Engineer: The target is small ribosomal subunit protein bS6: MRHYEVMVILDPDLEERAVSPLIETFLAVVRNGGGKVEKVDTWGRRRLSYEINKKPEGIYSVIDINATPDVVKELDRQLNLNESVLRTKVLRPETH

The starting nanobody, numbered sequentially and not by an antibody scheme, is: EVQLVESGGGLVQAGGSLRLSCVASGITLSKPITAWYRQPPGNERDWVATILNGIPYYADSVKGRFTVSRDNAKNTLYLQMNSLEPEDTATYYCWDYKHVIWGQGTLVTVSS

Modelled complex:
């Protein structure tokens, strides 16, 4: 078990109502793999430093989890297959 | 016209089984994400099971008892519910995230 931050940039054309359920769907990957979701922080629309799929904005969400590397790898794989997910970044916060 | 229609609910004794169906019309069910939710009487809607890119995931409360599946040729999502408990009593909904729509629901009542 290790602590990860997973940053997800979502398609800004998603309806606001769809954002939370979409994120919850991916959290199921973590929980079913024996991981634990610590925090979900969704920041709303933000302008991207460059366009992704011709979209100048994205909806940012940061997910703090404790999981095995294999679970995080599977989460990242599932995220990258979804057309509403523009970008992902998996980070290991600095241990103190 | 876009519709999701759930069916297969009913009254069943504890320990029994039911199979729910959700037939979509006017859309193709979203291949990456389709889901079942339930709303117990007087409570909020709870997640039950999801198929994400062909892989099933379950809430802890139903894991091992429920099986979600999808038949793409029939545009239908299924939920096989075994070993039903009174706590499973709820209106069950299918859901498609891409179109952000819910069906009308099908009531499942599990008697003790």
């Amino acid at each position: 078990m290790r602590h990860y931050e997973v940053m997800v940039i979502l398609d800004p054309d998603l309806e606001e109502r769809a954002v939370s359920p979409l994120i919850e769907t991916f959290l199921a990957v973590v929980r079913n793999g024996g991981g634990k979701v610590e925090k979900v922080d969704t920041w709303g629309r933000r302008r991207l430093s460059y366009e992704i799929n011709k979209k100048p904005e994205g909806i940012y969400s940061v997910i703090d989890i404790n999981a095995t590397p294999d679970v995080v790898k599977e989460l990242d794989r599932q995220l990258n297959l979804n057309e509403s997910v523009l970008r992902t970044k998996v980070l290991r916060p600095e241990t103190h | 016209e876009v519709q999701l229609v759930e069916s297969g609910g009913g009254l069943v004794q504890a320990g029994g089984s039911l199979r729910l169906s959700c037939v979509a019309s006017g859309i193709t069910l979203s291949k990456p994400i389709t889901a079942w939710y339930r709303q117990p009487p007087g409570n909020e809607r709870d997640w039950v099971a999801t198929i994400l890119n062909g892989i099933p995931y379950y809430a802890d409360s139903v894991k091992g008892r429920f099986t979600v599946s999808r038949d793409n040729a029939k545009n239908t999502l299924y939920l096989q519910m075994n070993s039903l408990e009174p706590e499973d009593t709820a209106t069950y909904y299918c859901w498609d995230y891409k179109h952000v729509i819910w069906g009308q629901g099908t009531l499942v009542t599990v008697s003790s």

All the structures and binding effects here come from computation, not from measurement.

The first candidate changes T to E at position 50, in the binder's CDR2, where the threonine only grazes the target's T25. What happens?

Analyst: Predicted affinity decreases sharply, and the nanobody has no reliable placement on the target. A longer, charged side chain probably fits poorly beside the uncharged T25 and F26, with nothing to compensate for the water it sheds.

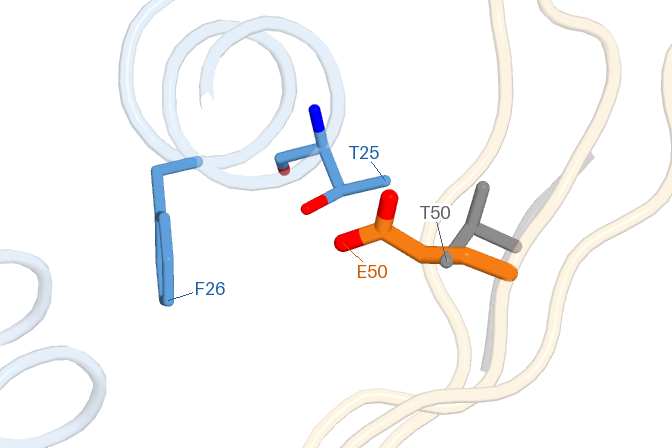
T to E at binder position 50 near target T25 and F26, with the old side chain gray, the new one orange and target residues blue. Dashes in these pictures mark polar contacts in a single prediction; the discussion ignores those that don't recur across predictions.

Engineer: Next come Y to K at position 57, Y to T at 58 and K to R at 98. Binder Y57 rests against target A28, V29 and N32, the backbone of Y58 hydrogen-bonds to N32, and K98 forms a salt bridge with E83.

Analyst: The set is predicted to be strongly deleterious, leaving the binding mode uncertain. Lysine may suit the nonpolar A28 and V29 poorly, but the three effects can't be separated.

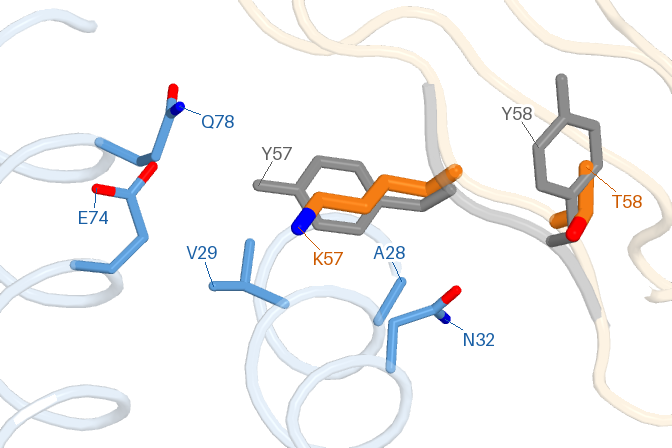
Y to K at 57 and Y to T at 58, overlaid on the template's pose, with target A28, V29, N32, E74 and Q78.

Engineer: What about N to Y at position 53? This CDR2 asparagine hydrogen-bonds to target Q78 and touches L81.

Analyst: It is predicted to weaken binding, and no dependable pose emerges. A bulky ring probably can't reproduce the short amide's hydrogen bond.

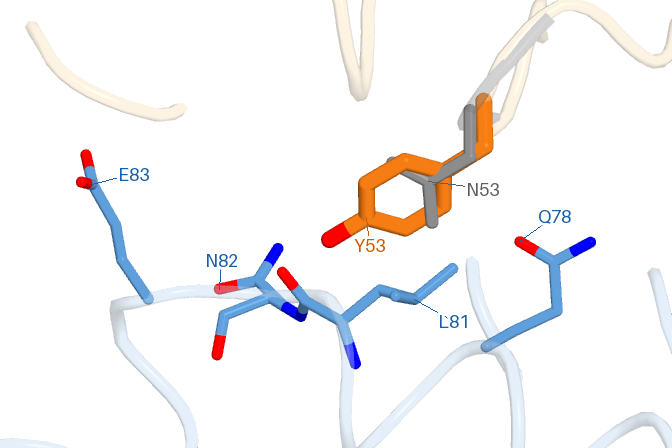
N to Y at 53, with target Q78, L81, N82 and E83.

Engineer: Suppose we change only Y to L at position 57, where the CDR2 ring lies against target A28, V29 and N32.

Analyst: Predicted affinity increases, and this becomes the template. Leucine keeps all three contacts, although binder N53 loses its touch on L81. The contacts don't explain the gain, but a compact, branched side chain may fit this stretch of helix more snugly.

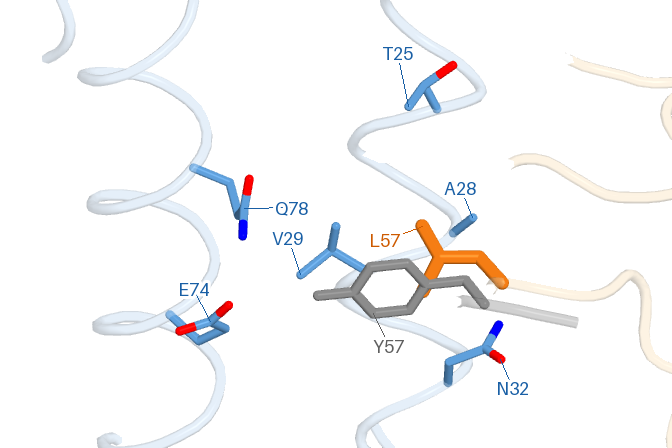
Y to L at 57, with target T25, A28, V29, N32, E74 and Q78.

Engineer: In the template, V100 of CDR3 sits against target E15 and A18. How does V to W at position 100 fare?

Analyst: It is expected to hurt badly, with no trustworthy pose. The much larger indole may lack room among its present neighbours.

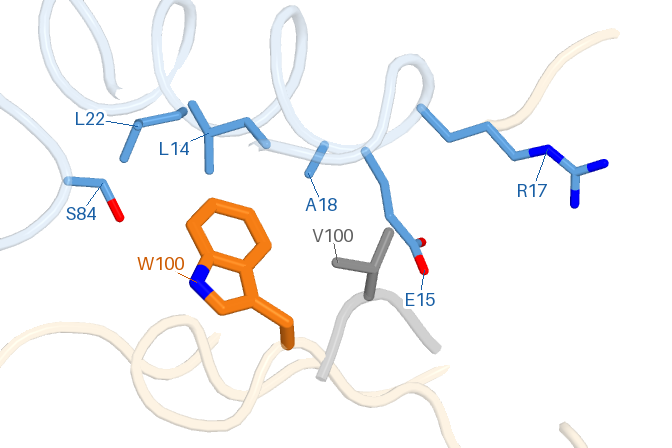
V to W at 100, with target L14, E15, R17, A18, L22 and S84.

Engineer: Now take P to Q at position 32, L to H at 57 and Y to Q at 97. Binder P32 brushes target N82, L57 covers A28, V29 and N32, and Y97 contacts L22 while hydrogen-bonding to N82.

Analyst: Together they are predicted to weaken binding greatly, and the docking is unresolved. Two hydrophobic contacts become more polar at once, a plausible cause, though no single mutation can be blamed.

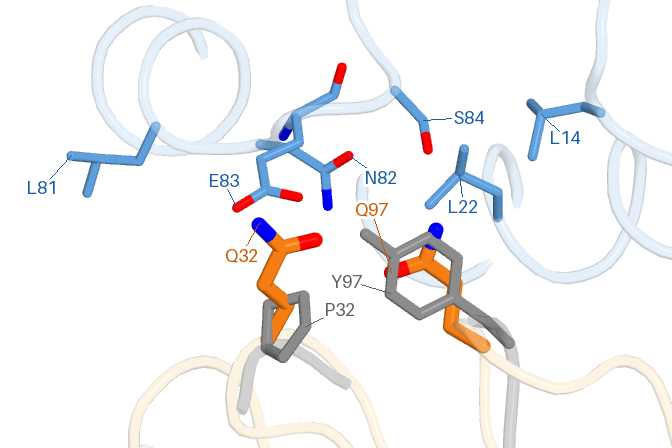
Y to Q at 97 and P to Q at 32, overlaid on the template's pose, with target L14, L22, L81, N82, E83 and S84.

Engineer: Another candidate combines P to D at position 32, I to P at 55 and Y to H at 58. Binder P32 skims target N82, I55 lightly touches E74, R77 and Q78, and Y58 has its backbone bond to N32.

Analyst: Predicted affinity falls steeply, and no clear pose remains. Proline could distort CDR2, or aspartate could be repelled by target E83, but these effects aren't isolated.

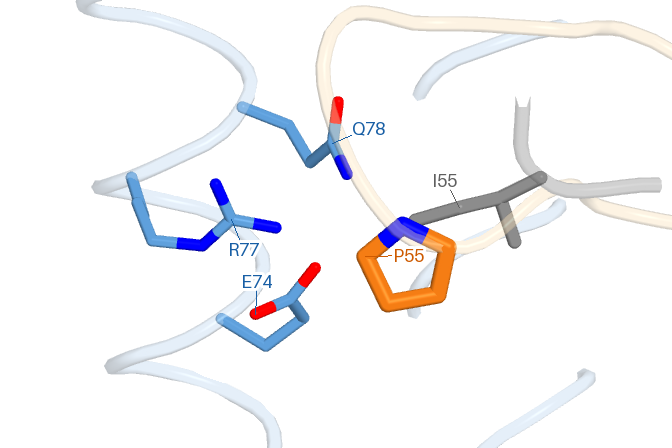
I to P at 55, with target E74, R77 and Q78.

Engineer: And P to F at position 32 alone? That CDR1 proline makes only marginal contact with target N82.

Analyst: The mutation is predicted to be deleterious, and the placement becomes doubtful. A large nonpolar ring may crowd the target's polar loop there.

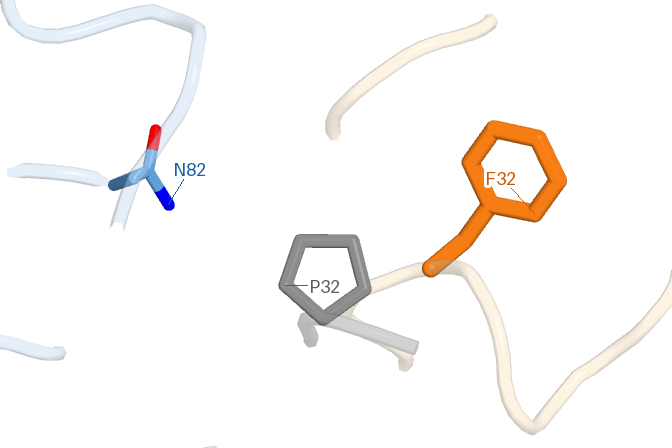
P to F at 32, overlaid on the template's pose, with target N82.

Engineer: Binder W95, in CDR3, leans on target A18 and P21. What does W to F at position 95 do?

Analyst: Predicted affinity decreases, with no well-defined complex. The smaller ring may cover those helix residues less fully, or give CDR3 less support.

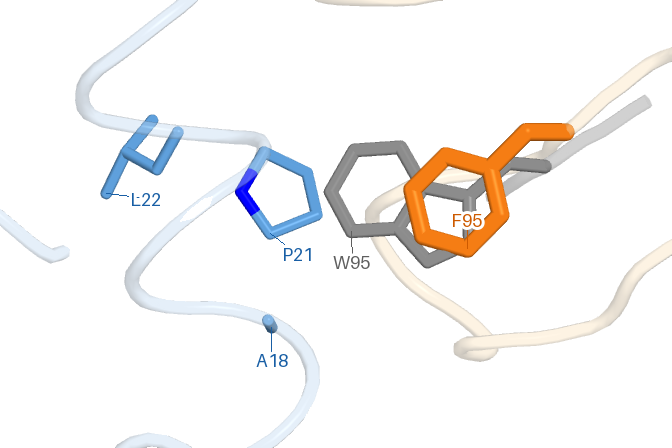
W to F at 95, with target A18, P21 and L22.

Engineer: Then there is L to M at position 52. This CDR2 leucine nestles against target T25, F26 and Q78.

Analyst: That is expected to hurt, and the pose is no longer dependable. Methionine is also hydrophobic, so the likely issue is shape: a flexible, unbranched chain may fill the space between the helices less well.

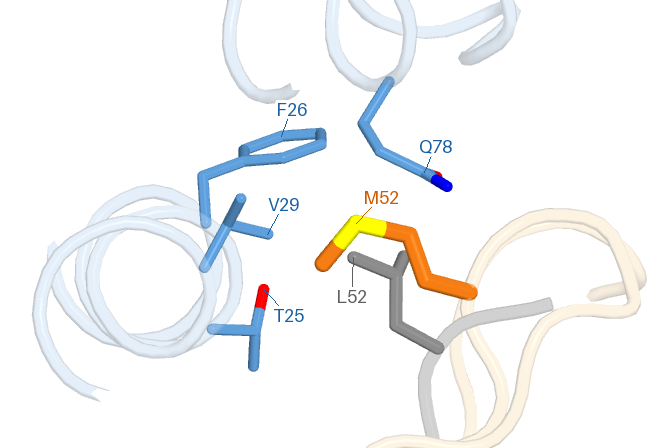
L to M at 52, with target T25, F26, V29 and Q78.

Engineer: How about V to H at position 100, replacing the valine next to target E15 and A18?

Analyst: It is predicted to weaken binding, without a settled pose. Like tryptophan, histidine brings a ring that may not fit these surroundings, and its polarity offers A18 little.

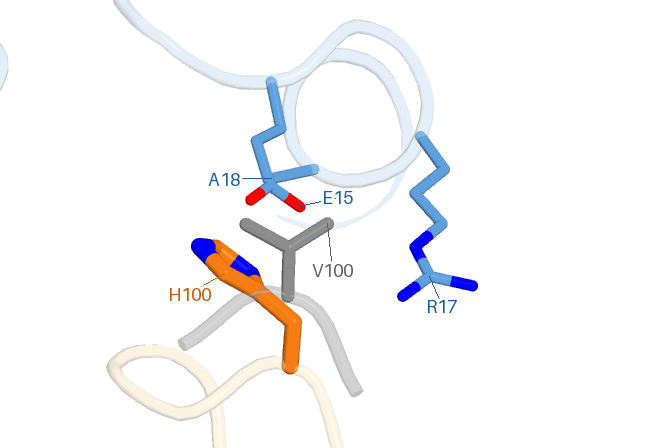
V to H at 100, with target E15, R17 and A18.

Engineer: Consider L to M at position 57, where leucine meets target A28, V29 and N32.

Analyst: Predicted affinity goes down, and the arrangement of the complex is uncertain. Since leucine outdoes both tyrosine and methionine, its shape seems to matter beyond hydrophobicity alone.

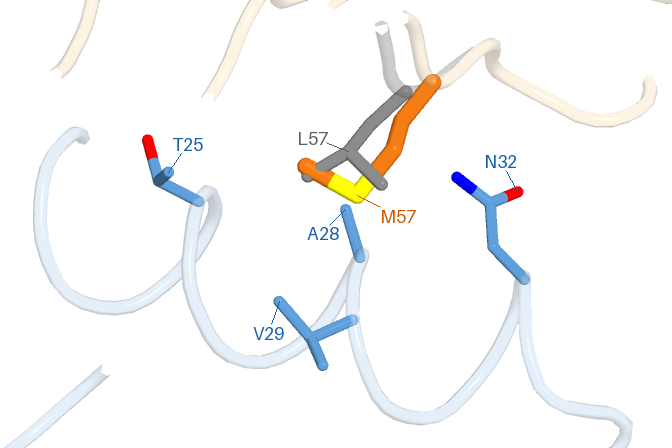
L to M at 57, with target T25, A28, V29 and N32.

Engineer: This candidate has T to N at position 34, L to Y at 57 and Y to L at 97. Binder T34 has no consistent target contact, L57 lies on A28, V29 and N32, and Y97 touches L22 and hydrogen-bonds to N82.

Analyst: The combination is predicted to be heavily deleterious, with no credible pose. It undoes the earlier gain at 57, but the starting design docks with that tyrosine, so the other mutations probably contribute.

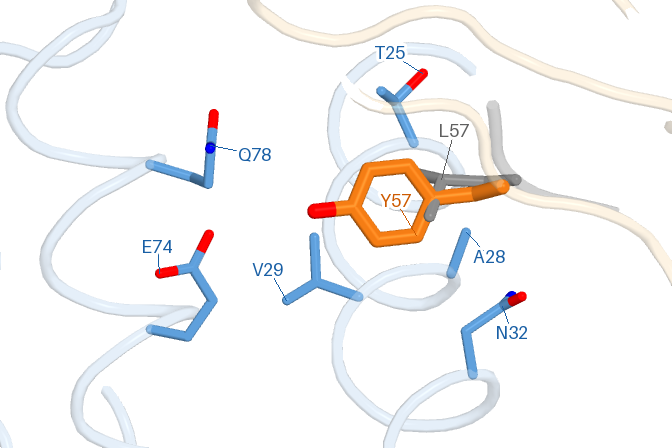
L to Y at 57, with target T25, A28, V29, N32, E74 and Q78.

Engineer: What of G to D at position 54, Y to F at 97 and V to W at 100? Binder G54 makes no lasting contact, Y97 engages target L22 and N82, and V100 adjoins E15 and A18.

Analyst: They are predicted to strengthen binding greatly, and all three enter the template. Binder D54 forms a salt bridge with target R77 and a hydrogen bond to Q78, despite the like-charged E74 nearby. F97 gives up the bond to N82 and contacts A18 and L22, while W100 spreads over R17, A18 and P21. Binder I55 also settles against Q78, and W95 leaves P21.

Tryptophan alone is expected to hurt, so its effect depends on context. Perhaps removing the hydroxyl at 97 lets CDR3 shift to accommodate it, or D54 steadies the complex, but no one mutation can take the credit.

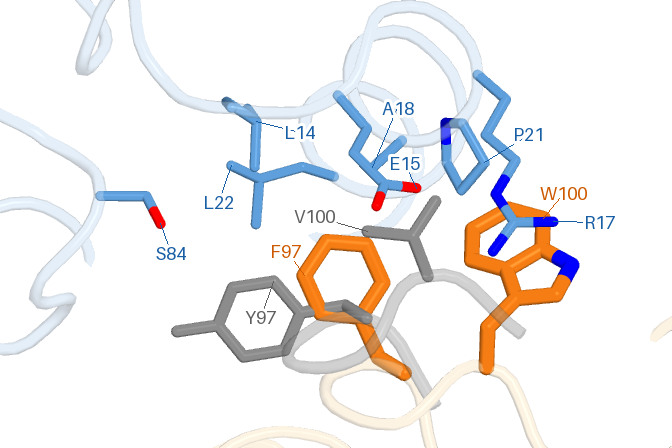
Y to F at 97 and V to W at 100, with target L14, E15, R17, A18, P21, L22 and S84.

Engineer: With binder W100 lying across target R17, A18 and P21, what follows from W to S at position 100?

Analyst: Predicted affinity drops a long way, and the pose becomes unreliable. Small, polar serine can't cover that surface, which suggests the indole matters in this template.

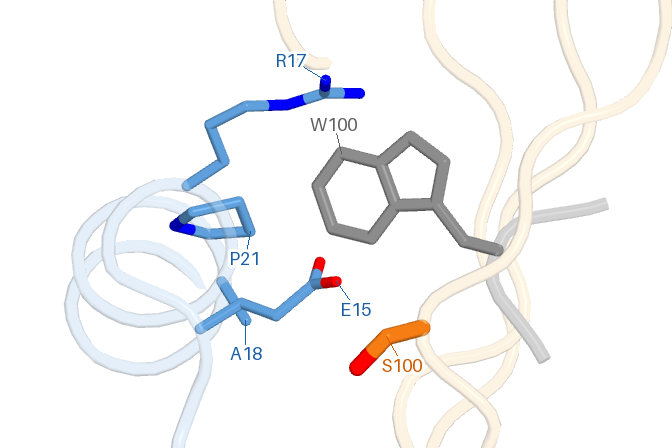
W to S at 100, with target E15, R17, A18 and P21.

Engineer: And D to T at position 54? The aspartate pairs with target R77, hydrogen-bonds to Q78 and sits near E74.

Analyst: It is expected to hurt considerably, with no convincing placement. Threonine can't form the salt bridge, and its branched side chain may also strain a turn that originally holds glycine.

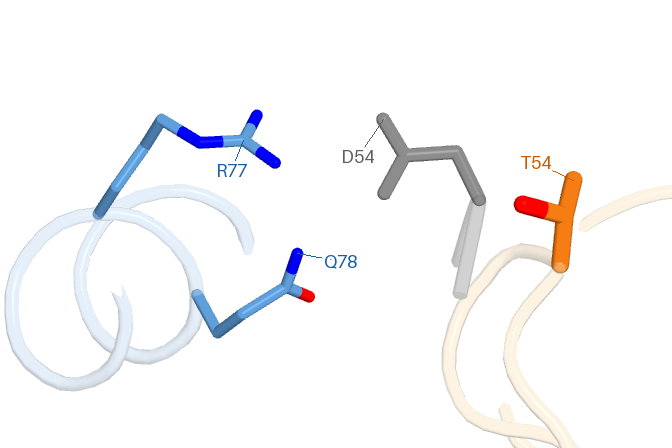
D to T at 54, with target R77 and Q78.

Engineer: Take P to G at position 32, where the binder's proline still just reaches target N82.

Analyst: This is predicted to be beneficial, and it joins the template. Glycine makes no persistent target contact, so new contacts don't account for the gain. It may relieve crowding or let CDR1 relax, consistent with the poorer prediction for bulky phenylalanine.

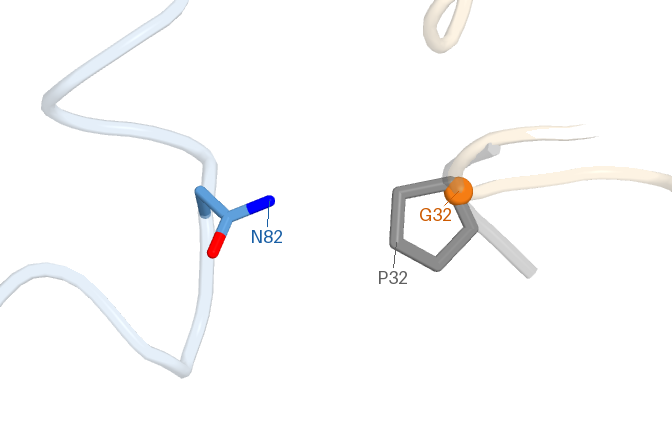
P to G at 32, with target N82.

Engineer: What about D to G at position 54? In the current template, that aspartate no longer holds a steady target contact.

Analyst: Predicted affinity decreases, so aspartate stays. Glycine makes no steady contact either, and binder I55 loses its contact with target Q78. Aspartate may help by positioning CDR2, or through a looser attraction to R77.

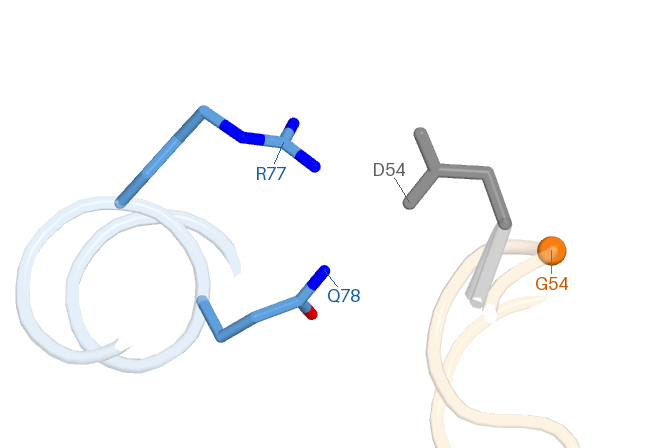
D to G at 54, with target R77 and Q78.

Engineer: Which design comes out best overall?

Analyst: It is the one with P to G at 32, G to D at 54, Y to L at 57, Y to F at 97 and V to W at 100. Its modelled interface is confident, and its predicted affinity is far above the starting design's.

Its sequence is: EVQLVESGGGLVQAGGSLRLSCVASGITLSKGITAWYRQPPGNERDWVATILNDIPLYADSVKGRFTVSRDNAKNTLYLQMNSLEPEDTATYYCWDFKHWIWGQGTLVTVSS

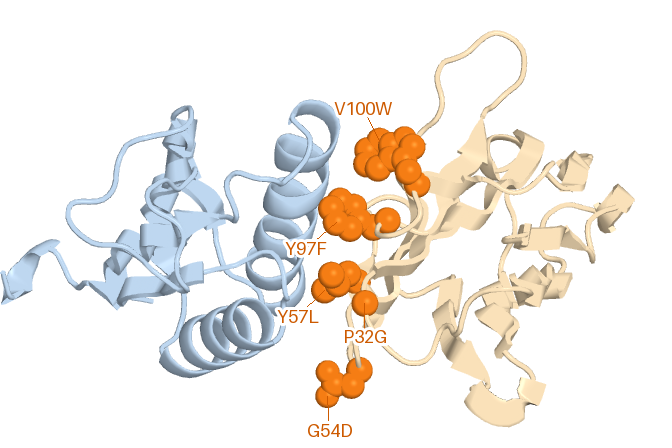
The whole final complex, with the target pale blue, the binder pale orange and side chains that differ from the start as orange spheres.

Engineer: So what does this target want from a binder?

Analyst: The predictions favor well-fitted hydrophobic side chains along the target helix from R17 to N32. At one end, binder F97 covers A18 and L22 and W100 covers R17 and A18, a pair favored when introduced together with D54. Further along, leucine at 52 meets T25, F26 and Q78, and leucine at 57 meets A28, V29 and N32. Binder I33 and W47 add contacts with T25 and A28, and I55 rests on Q78.

Polar contacts border that surface. Binder N53 hydrogen-bonds to Q78, K98 pairs with E83, and N32 takes hydrogen bonds from the Y58 backbone and, through its own backbone, from framework K63. The predictions also favor aspartate at binder position 54 and glycine at 32, although neither keeps a steady contact.

They argue against glutamate at binder position 50, bulky rings at 32 or 53, methionine for either leucine, threonine at 54 and serine at 100. Phenylalanine at 95 and histidine at 100 are also disfavored, though tried only in an earlier template. Tryptophan at 100 is favored only with its accompanying mutations, so a large side chain there needs to be judged together with the rest of the interface.